The target is a TonB C-terminal domain-containing protein from Burkholderiales: MKKLLLATAILVSSFSAFASEVAPAVDKQTCEKPVYPKSALMNEETGTVVLSVLIGPDGAVVDSKVEKSSGSKALDKATQKIYSSCKFKPGAKDGKPQQAWTKLEYVWSLS

The starting antibody Fv, numbered sequentially along each chain: VH: EVQLVESGGGLIQPGGSLRLSCAASGLTVERGAMHWVRQAPGKGLEWVSVLASFGYTKYADSVKGRFTISRNNSKNTLYLQMNSLRAEDTAIYYCARRGEDLRESWGQGTLVTVSS VL: DIQMTQSPSSVSASVGDRVTITCRASQGIYNLLAWYQQKPGKAPQLLIYAASNLQSGVPPRFSGSGSGTDFTLTITSLQPEDFASYYCQQAFSPQYLTFGGGTKVEIK

Structure prediction before any mutation:
């Protein structure tokens, strides 16, 4: 005689309120024009820099760190200088501005 | 586990110089914004300066040209070089770390007294 | 730069009293407002962040409210350890710290 356990396996799908999260965005037109560092140009250094940039609730650049180096300290530093000069639209969570990281990529090439 | 310990305060005559230190543990001074805040006896909190990880600095108008914020990353220590000190610079000086969540960790302060 | 106007500058109160402190920002800062408590000889300690969130370890008799430009810190049933100075601080512009002028809560 098997008793059927009506296990109402209520899988608790989390009915969390869905949070809308928007990453910070650069306004590239506001950035200083890139200038190839003299030492890097003379040594024919090239490469891709990946930065993380911390943007405040007011859109200010608060912090910057190199996530992936180009292989050239001069190019990495120049990239940080460029993006620290830009205006950003701040990140937001549920329509409210917040401090948040965003990733940016810059390619230094000679052509 | 975060600790910020200020030192270097003392009694100095007007026109003199002092260098304050803020030794950090439980955080890396280089990896976030570090601030100096002061409080004159019986008065409120007054922001003095910030040093961001990428080298950006800003100063309150009352200290511009006289104070310099800096750090030594290998010693995990923040500094405030105070020159041309005035009586109105008398205060307890705190260092503070603004976290990514916009909350601050504070040291216990070091007293600077500028008097003849 | 954002300015913070805090009132009153002092309050004389007794244990058990309800104390209300207000803070006004010179521009909208959303909910990006913190409240600090400072006891004599000690560093400021965070009570409330994001206008209404209690910091871990803060008793529930403390509460914060407001958004935009107008903010309130309320202490219900004041306790002996609550006699201290209180400061609001804006968190909208991260490049500097801006404090209200402070409110000293004293024993009546």
């Amino acid at each position: 005689m098997k008793k059927l356990l009506l296990a109402t396996a209520i899988l608790v799908s989390s009915f969390s309120a869905f949070a809308s999260e928007v990453a910070p965005a650069v306004d590239k037109q506001t950035c200083e024009k890139p200038v190839y560092p003299k030492s890097a140009l003379m040594n024919e250094e090239t490469g891709t820099v990946v930065l993380s940039v911390l943007i405040g609730p007011d859109g200010a650049v608060v912090d910057s760190k190199v996530e992936k180096s180009s292989g050239s300290k001069a190019l990495d530093k120049a990239t940080q200088k460029i993006y620290s000069s830009c205006k950003f639209k701040p990140g937001a969570k549920d329509g409210k501005p917040q401090q948040a990281w965003t990733k940016l990529e810059y390619v230094w090439s000679l052509s | 586990e975060v600790q910020l310990v200020e030192s270097g305060g003392g009694l100095i005559q007007p026109g003199g110089s002092l260098r304050l230190s803020c030794a950090a543990s439980g955080l890396t001074v280089e990896r976030g914004a570090m601030h100096w805040v002061r409080q004159a006896p019986g008065k409120g909190l007054e922001w003095v300066s910030v040093l961001a990880s990428f080298g950006y600095t800003k100063y309150a108008d009352s200290v511009k040209g006289r104070f310099t914020i800096s750090r030594n990353n290998s010693k995990n220590t923040l500094y405030l070089q105070m020159n041309s000190l005035r009586a109105e610079d008398t205060a307890i000086y705190y260092c503070a770390r603004r976290g990514e969540d916009l909350r601050e960790s504070w040291g216990q302060g070091t007293l600077v007294t500028v008097s003849s | 730069d954002i300015q913070m106007t805090q009132s009153p500058s002092s309050v004389s109160a007794s244990v058990g009293d309800r104390v209300t402190i207000t803070c006004r920002a010179s521009q909208g800062i959303y909910n990006l407002l913190a409240w600090y408590q400072q006891k004599p000889g000690k560093a400021p300690q965070l009570l409330i962040y994001a206008a209404s969130n209690l910091q871990s370890g803060v008793p529930p008799r403390f509460s914060g409210s407001g958004s935009g430009t107008d903010f309130t810190l309320t202490i219900t049933s004041l306790q002996p350890e609550d006699f201290a100075s209180y400061y609001c601080q804006q968190a909208f512009s991260p490049q500097y710290l801006t404090f209200g002028g402070g409110t000293k809560v004293e024993i009546k």

All structures here are modelled, and the effect of each substitution is inferred from those models rather than measured.

What happens with heavy-chain F to M at position 54 and light-chain Y to V at position 30?

Prediction: Computed affinity falls sharply. In the starting design, heavy-chain F54 in CDR-H2 lies across target V61 through S64 and S84, while light-chain Y30 rests on target P97. The variant cannot be placed reliably, so losing these rings may matter, but their effects cannot be separated.

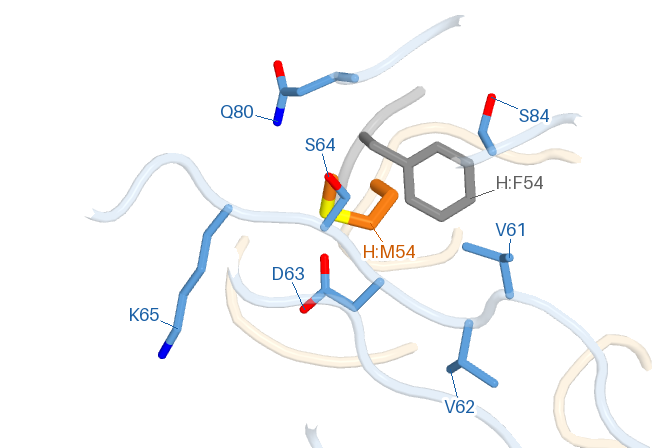
Heavy-chain F to M at position 54, overlaid on the earlier pose near target V61 through S64, with the old side chain gray, the new one orange and target residues blue. Only one of the repeated predictions is pictured each time, with dashes for its possible hydrogen bonds; some don't hold up in repeat predictions, and the text doesn't count them.

How about heavy-chain R to N at position 31, S to R at 53 and F to L at 54?

Prediction: The combination is computed to be unfavorable. Heavy-chain R53 replaces serine's hydrogen bond to target D63 with a salt bridge, and N31, like the arginine before it, only grazes D63. Leucine at 54 keeps just D63 from the broad patch phenylalanine covered, a loss the new charge pair may not repay.

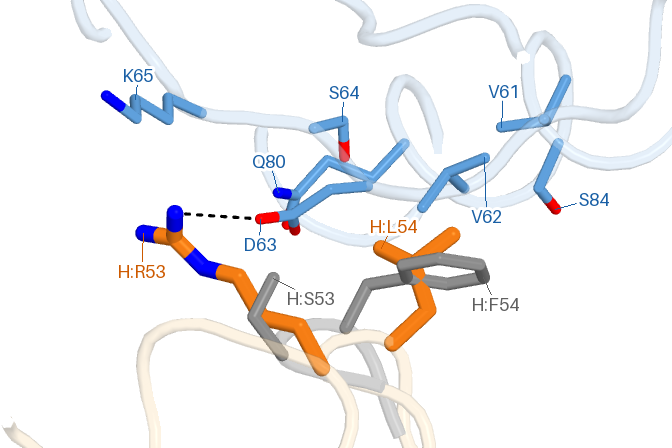
Heavy-chain F to L at position 54 and S to R at 53, beside target V61 through K65.

What comes of heavy-chain S to E at position 53 and L to R at 102?

Prediction: Expected affinity drops steeply, and no dependable pose emerges. Glutamate would put a negative charge where serine bonded to target D63. Arginine would put a positive one where CDR-H3's leucine nestled against target P57 and Q99. Either could be costly.

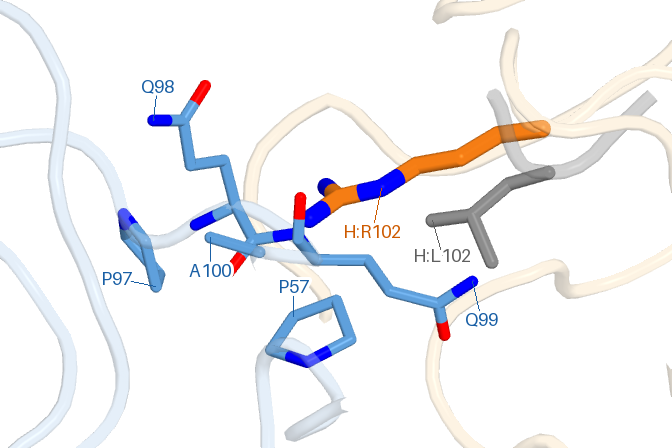
Heavy-chain L to R at position 102, overlaid on the earlier pose near target P57 and Q99.

What about heavy-chain G to D at position 55, with light-chain L to F at 32 and Q to R at 95?

Prediction: Modelled affinity rises, and this design becomes the incumbent. Light-chain F32 extends leucine's contact with target P57 to K96 and P97, plausibly because a flat ring suits these proline-bearing loops. Light-chain R95 keeps glutamine's contact with target A60 and adds hydrogen bonds to the backbone of V61 and S84.

Heavy-chain 55 has no lasting contact either way. Nearby, heavy-chain R31 gains a salt bridge to target D63 and a bond to the S64 backbone, and the heavy-chain G32 backbone bonds to D63. All three substitutions carry forward and share the credit.

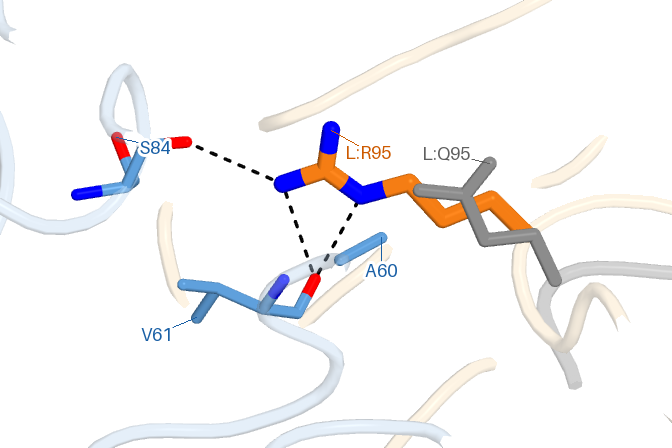
Light-chain Q to R at position 95, with target A60, V61 and S84.

What follows from heavy-chain G to S at position 32, S to T at 53 and L to F at 102?

Prediction: This set is computed to be strongly unfavorable, with no trustworthy pose. In the incumbent, heavy-chain G32 and S53 both hydrogen-bond to target D63, and L102 sits against P57 and Q99. Each substitution adds bulk, so crowding is a possible cause.

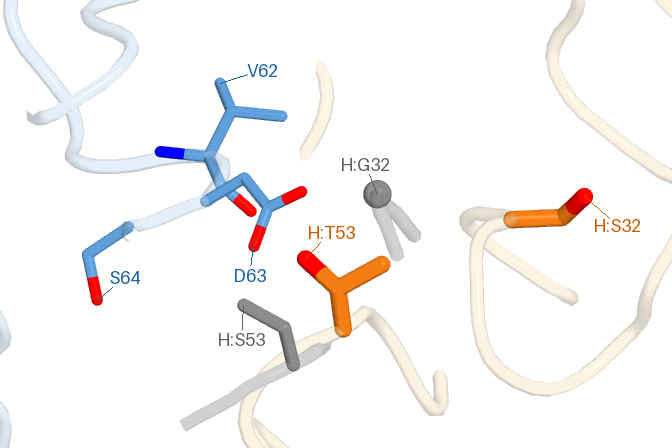
Heavy-chain S to T at position 53 and G to S at 32, beside target V62, D63 and S64.

How does heavy-chain A to P at position 33 fare alongside light-chain F to G at 32?

Prediction: Computed affinity falls a long way. Proline makes firmer contact with target V62 than alanine did, but glycine gives up the ring's hold on target P57, K96 and P97. The bonds from heavy-chain G32 to target D63 and heavy-chain S53 to target S64 also disappear, so both chains lose support.

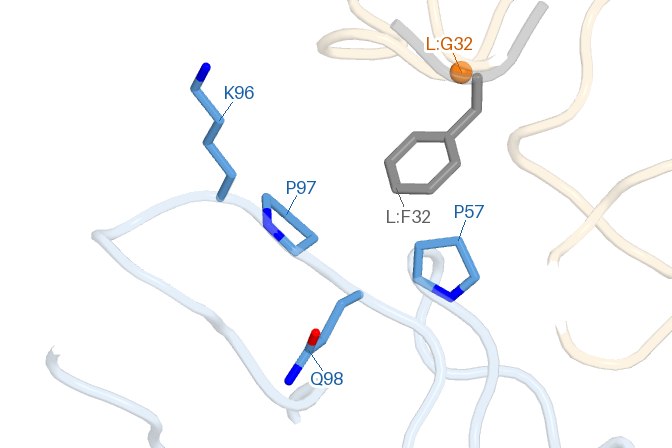
Light-chain F to G at position 32, with target P57, K96 and P97.

What if heavy-chain R to Y at position 31 and L to M at 102 join light-chain R to I at 95?

Prediction: A large drop in modelled affinity follows, and the pose is too uncertain to read. Tyrosine cannot reproduce heavy-chain R31's salt bridge to target D63, and isoleucine's side chain cannot bond to the target backbone as light-chain R95 did. Methionine at least keeps the position facing target P57 hydrophobic.

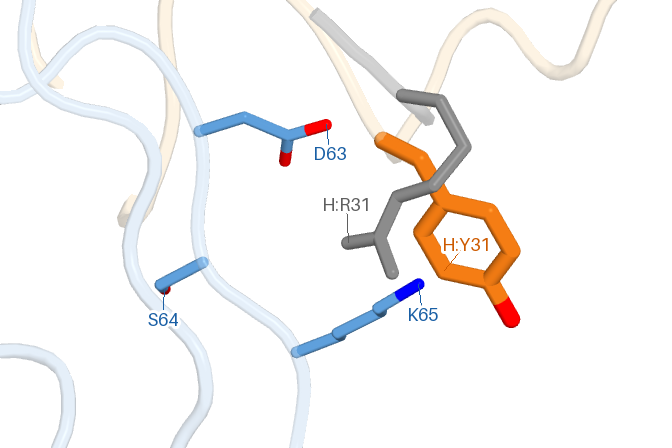
Heavy-chain R to Y at position 31, overlaid on the earlier pose near target D63, S64 and K65.

What do light-chain F to Y at position 92 and R to Y at 95 do in CDR-L3?

Prediction: They are computed to be highly unfavorable. Light-chain Y92 still lies against target P57 and D58 but lacks the backbone bond to D58. Y95 keeps target A60 and V61 while losing S84. Heavy-chain bonds to target D63 and the S64 backbone go too, suggesting a shift across the interface.

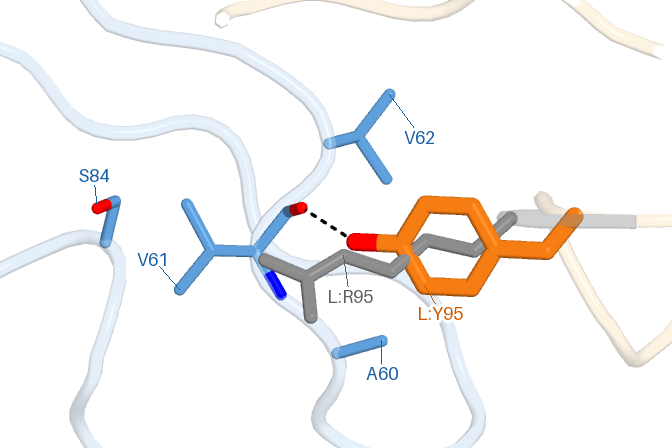
Light-chain R to Y at position 95, with target A60, V61 and S84.

Where do heavy-chain E to P at position 100 and L to F at 102, plus light-chain S to L at 93, lead?

Prediction: Expected affinity plunges, leaving no credible pose. Heavy-chain E100 bonded to target W101 and, through its backbone, to Q99. Proline has neither a carboxylate nor a backbone NH. Leucine likewise lacks the hydroxyl light-chain S93 offered target D58, and phenylalanine may crowd target P57.

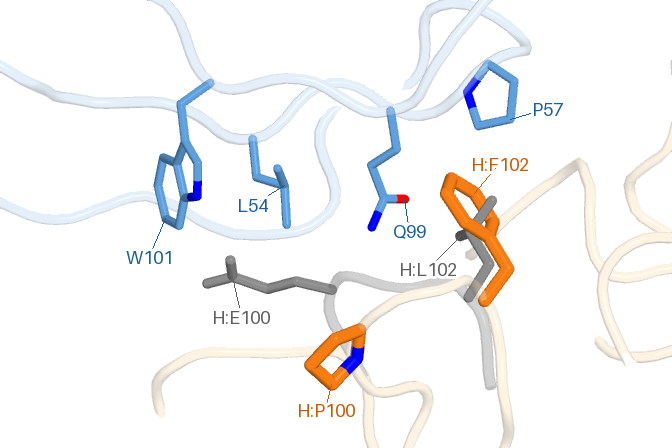
Heavy-chain L to F at position 102 and E to P at 100, overlaid on the earlier pose near target P57, Q99 and W101.

And heavy-chain E to R at position 100 with L to I at 102?

Prediction: Modelled affinity falls. Isoleucine retains leucine's partners, target P57 and Q99. Arginine reaches target L54 and forms a salt bridge with D63, but no longer hydrogen-bonds to W101. Heavy-chain G32 loses its own bond to D63, so the new bridge may come at the expense of existing interactions.

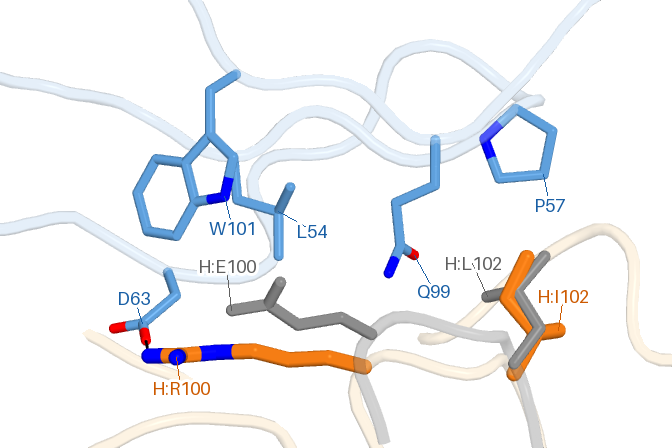
Heavy-chain E to R at position 100 and L to I at 102, with target L54, P57, D63, Q99 and W101.

What is the effect of heavy-chain R to W at position 98 and L to P at 102, with light-chain R to K at 95?

Prediction: The trio is computed to be unfavorable. Heavy-chain W98 gains a hydrogen bond to target Q99 where arginine had no stable contact, but P102 lets go of target P57 and Q99. Light-chain K95 touches target A60 without bonding to V61 or S84. Those bonds apparently need more than positive charge, and arginine offers longer reach and a wider spread of donors.

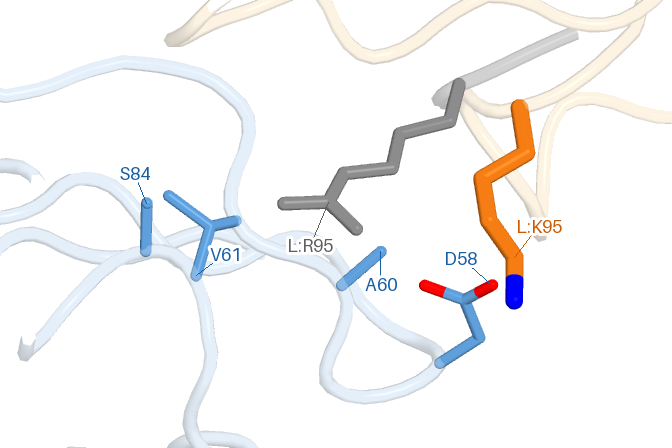
Light-chain R to K at position 95, with target A60, V61 and S84.

How do light-chain N to G at position 31 and S to T at 93 turn out?

Prediction: Computed affinity is much lower. Threonine keeps serine's hydrogen bond to target D58 and adds packing there. Glycine abandons asparagine's bond and packing with target K96, making it the likelier culprit, though heavy-chain bonds to target D63 and S64 are lost as well.

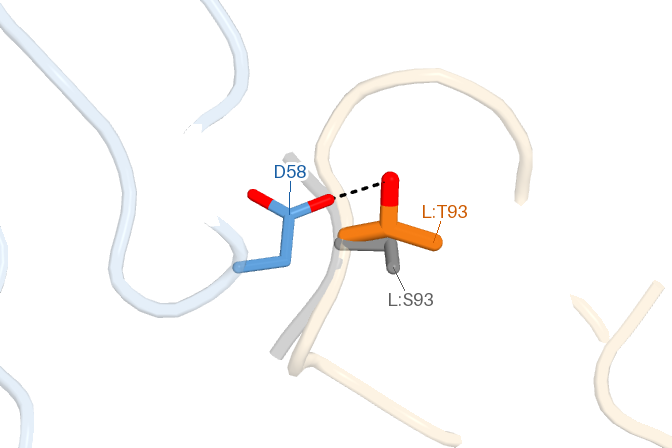
Light-chain S to T at position 93, beside target D58.

What results from heavy-chain G to L at position 99 and light-chain F to I at 32?

Prediction: Expected affinity falls heavily. Heavy-chain L99 turns a faint contact with target Q99 into a backbone hydrogen bond. Light-chain I32, however, reaches only target P57, and neighboring light-chain N31 releases target K96. As with the original leucine, an aliphatic side chain covers less of this surface than the ring.

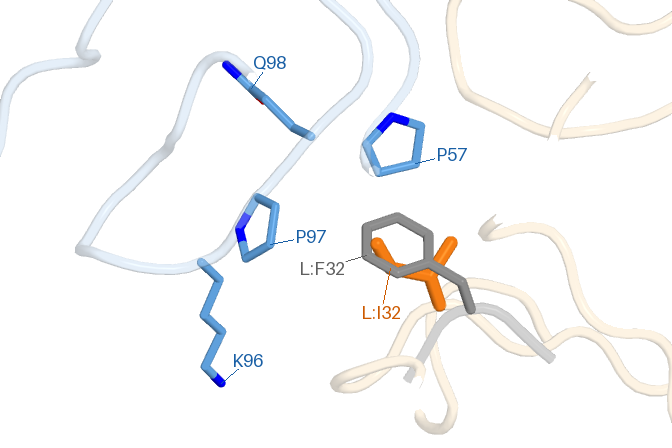
Light-chain F to I at position 32, with target P57, K96 and P97.

What happens when heavy-chain F to L at position 54 accompanies light-chain Y to I at 30 and F to Y at 32?

Prediction: The computed effect is very unfavorable. Light-chain I30 still meets target P97, while Y32 keeps P57 and trades packing on K96 and P97 for a bond to the P97 backbone. Heavy-chain L54 leaves target V61 through D63 and S84 for Q80, again failing to cover phenylalanine's patch. Heavy-chain E100 also loses its bond to target W101.

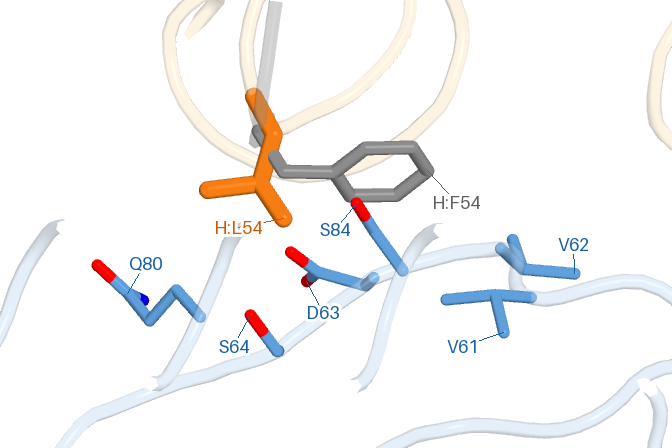
Heavy-chain F to L at position 54, with target V61 through S64, Q80 and S84.

How does CDR-H1 respond to heavy-chain G to D at position 32 and A to I at 33?

Prediction: Modelled affinity drops substantially. Isoleucine presses on target V62, which alanine only brushed, but aspartate loses glycine's backbone bond to target D63, perhaps through added bulk and like-charge repulsion. Heavy-chain F54 also slips off target V61 and V62.

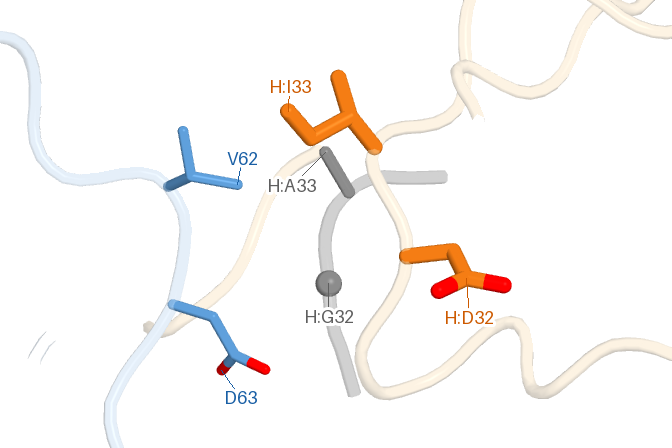
Heavy-chain G to D at position 32 and A to I at 33, beside target V62 and D63.

What about light-chain F to S at position 92 and P to I at 94?

Prediction: This pair is computed to be markedly unfavorable. Serine scarcely reaches target P57 and D58, which phenylalanine covered. Isoleucine keeps target V62, exchanges G56 for A60 and makes a backbone bond to D58. Losing the ring and proline's rigidity may unsettle the fit, since heavy-chain bonds to target D63 and S64 also vanish.

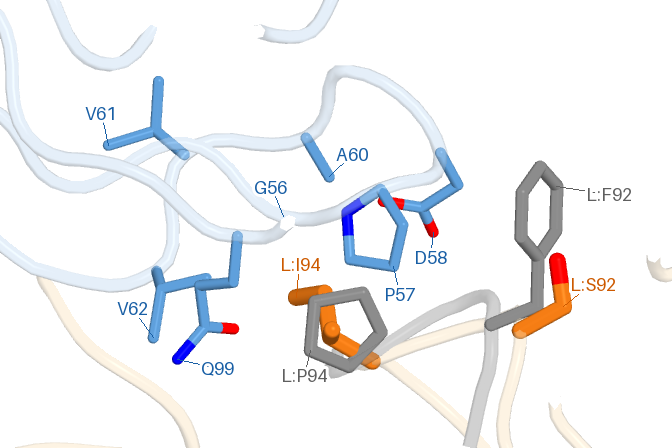
Light-chain P to I at position 94 and F to S at 92, with target G56, P57, D58, A60 and V62.

What comes of heavy-chain A to L at position 52 and light-chain A to E at 91?

Prediction: Computed affinity rises, and both substitutions enter the new incumbent. Leucine settles against target V62, a hydrophobic partner that alanine barely reached, and heavy-chain R31 adds packing on target D63. Light-chain 91 only skims target P57 before and after. Leucine is the more visible explanation, though it is not tested alone.

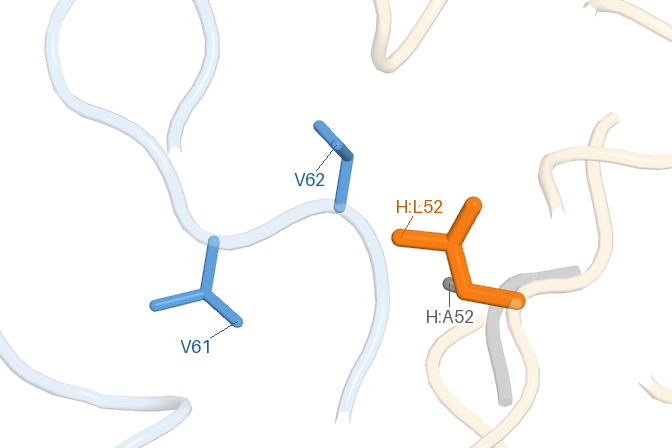
Heavy-chain A to L at position 52, beside target V61 and V62.

How do heavy-chain R to W at position 98 and L to M at 102 fare with light-chain S to T at 93?

Prediction: Expected affinity is essentially unchanged, so the incumbent stays. Heavy-chain W98 again bonds to target Q99, and M102 preserves contact with P57 and Q99. Light-chain T93 touches target D58 without serine's hydrogen bond, and heavy-chain F54 loses target V62. Gains and losses may cancel. Each substitution appeared earlier in a losing combination, which shows why a group's result cannot be pinned on every member.

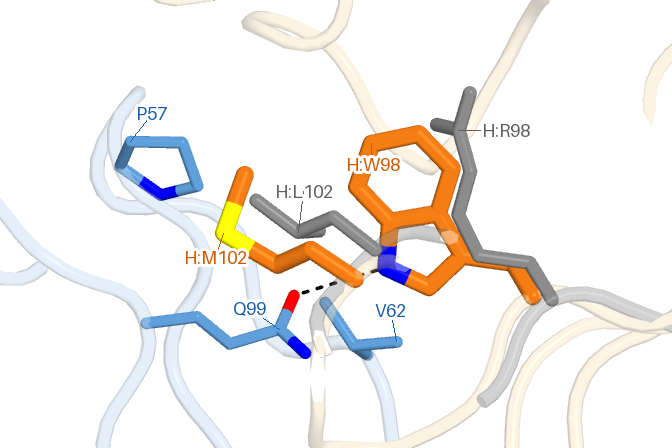
Heavy-chain L to M at position 102 and R to W at 98, with target P57, V62 and Q99.

The best design overall carries heavy-chain A to L at position 52 and G to D at 55, with light-chain L to F at 32, A to E at 91 and Q to R at 95. Its interface is modelled with confidence, and its predicted affinity is far above the start's: VH: EVQLVESGGGLIQPGGSLRLSCAASGLTVERGAMHWVRQAPGKGLEWVSVLLSFDYTKYADSVKGRFTISRNNSKNTLYLQMNSLRAEDTAIYYCARRGEDLRESWGQGTLVTVSS VL: DIQMTQSPSSVSASVGDRVTITCRASQGIYNFLAWYQQKPGKAPQLLIYAASNLQSGVPPRFSGSGSGTDFTLTITSLQPEDFASYYCQQEFSPRYLTFGGGTKVEIK

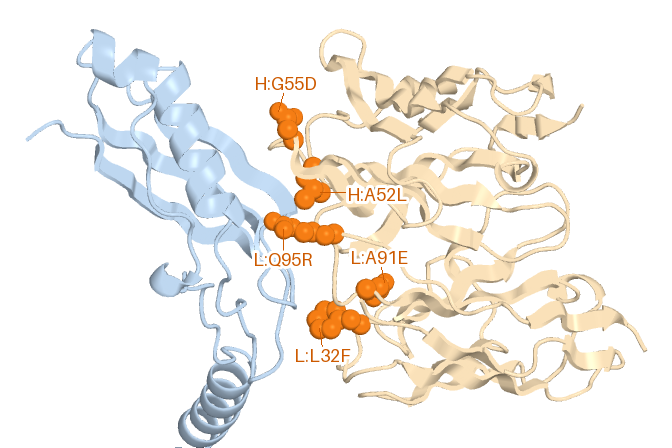
The whole final complex, with the target pale blue, the binder pale orange and side chains that differ from the start as orange spheres.

Along the target's V62 to K65 strand, the predictions favor hydrophobic cover beside precise hydrogen bonding. Heavy-chain F54 supplies a broad ring and L52 meets V62, while heavy-chain R31, G32 and S53 engage D63 and the S64 backbone.

On the target's loops, they favor light-chain phenylalanines at 32 and 92 around P57, with Y30 on P97 and P94 against G56 and V62. The preferred polar partners are light-chain N31 for target K96, S93 for D58 and R95 for the V61 and S84 backbone, plus heavy-chain E100 for target W101. Heavy-chain 102 suits a medium hydrophobic side chain, leucine or possibly methionine.

The predictions argue against shrinking the contact rings, enlarging heavy-chain 32, 33 or 53, replacing light-chain R95, and adding a salt bridge at the cost of existing contacts. Because every round combines substitutions, these preferences are inferences from groups of changes.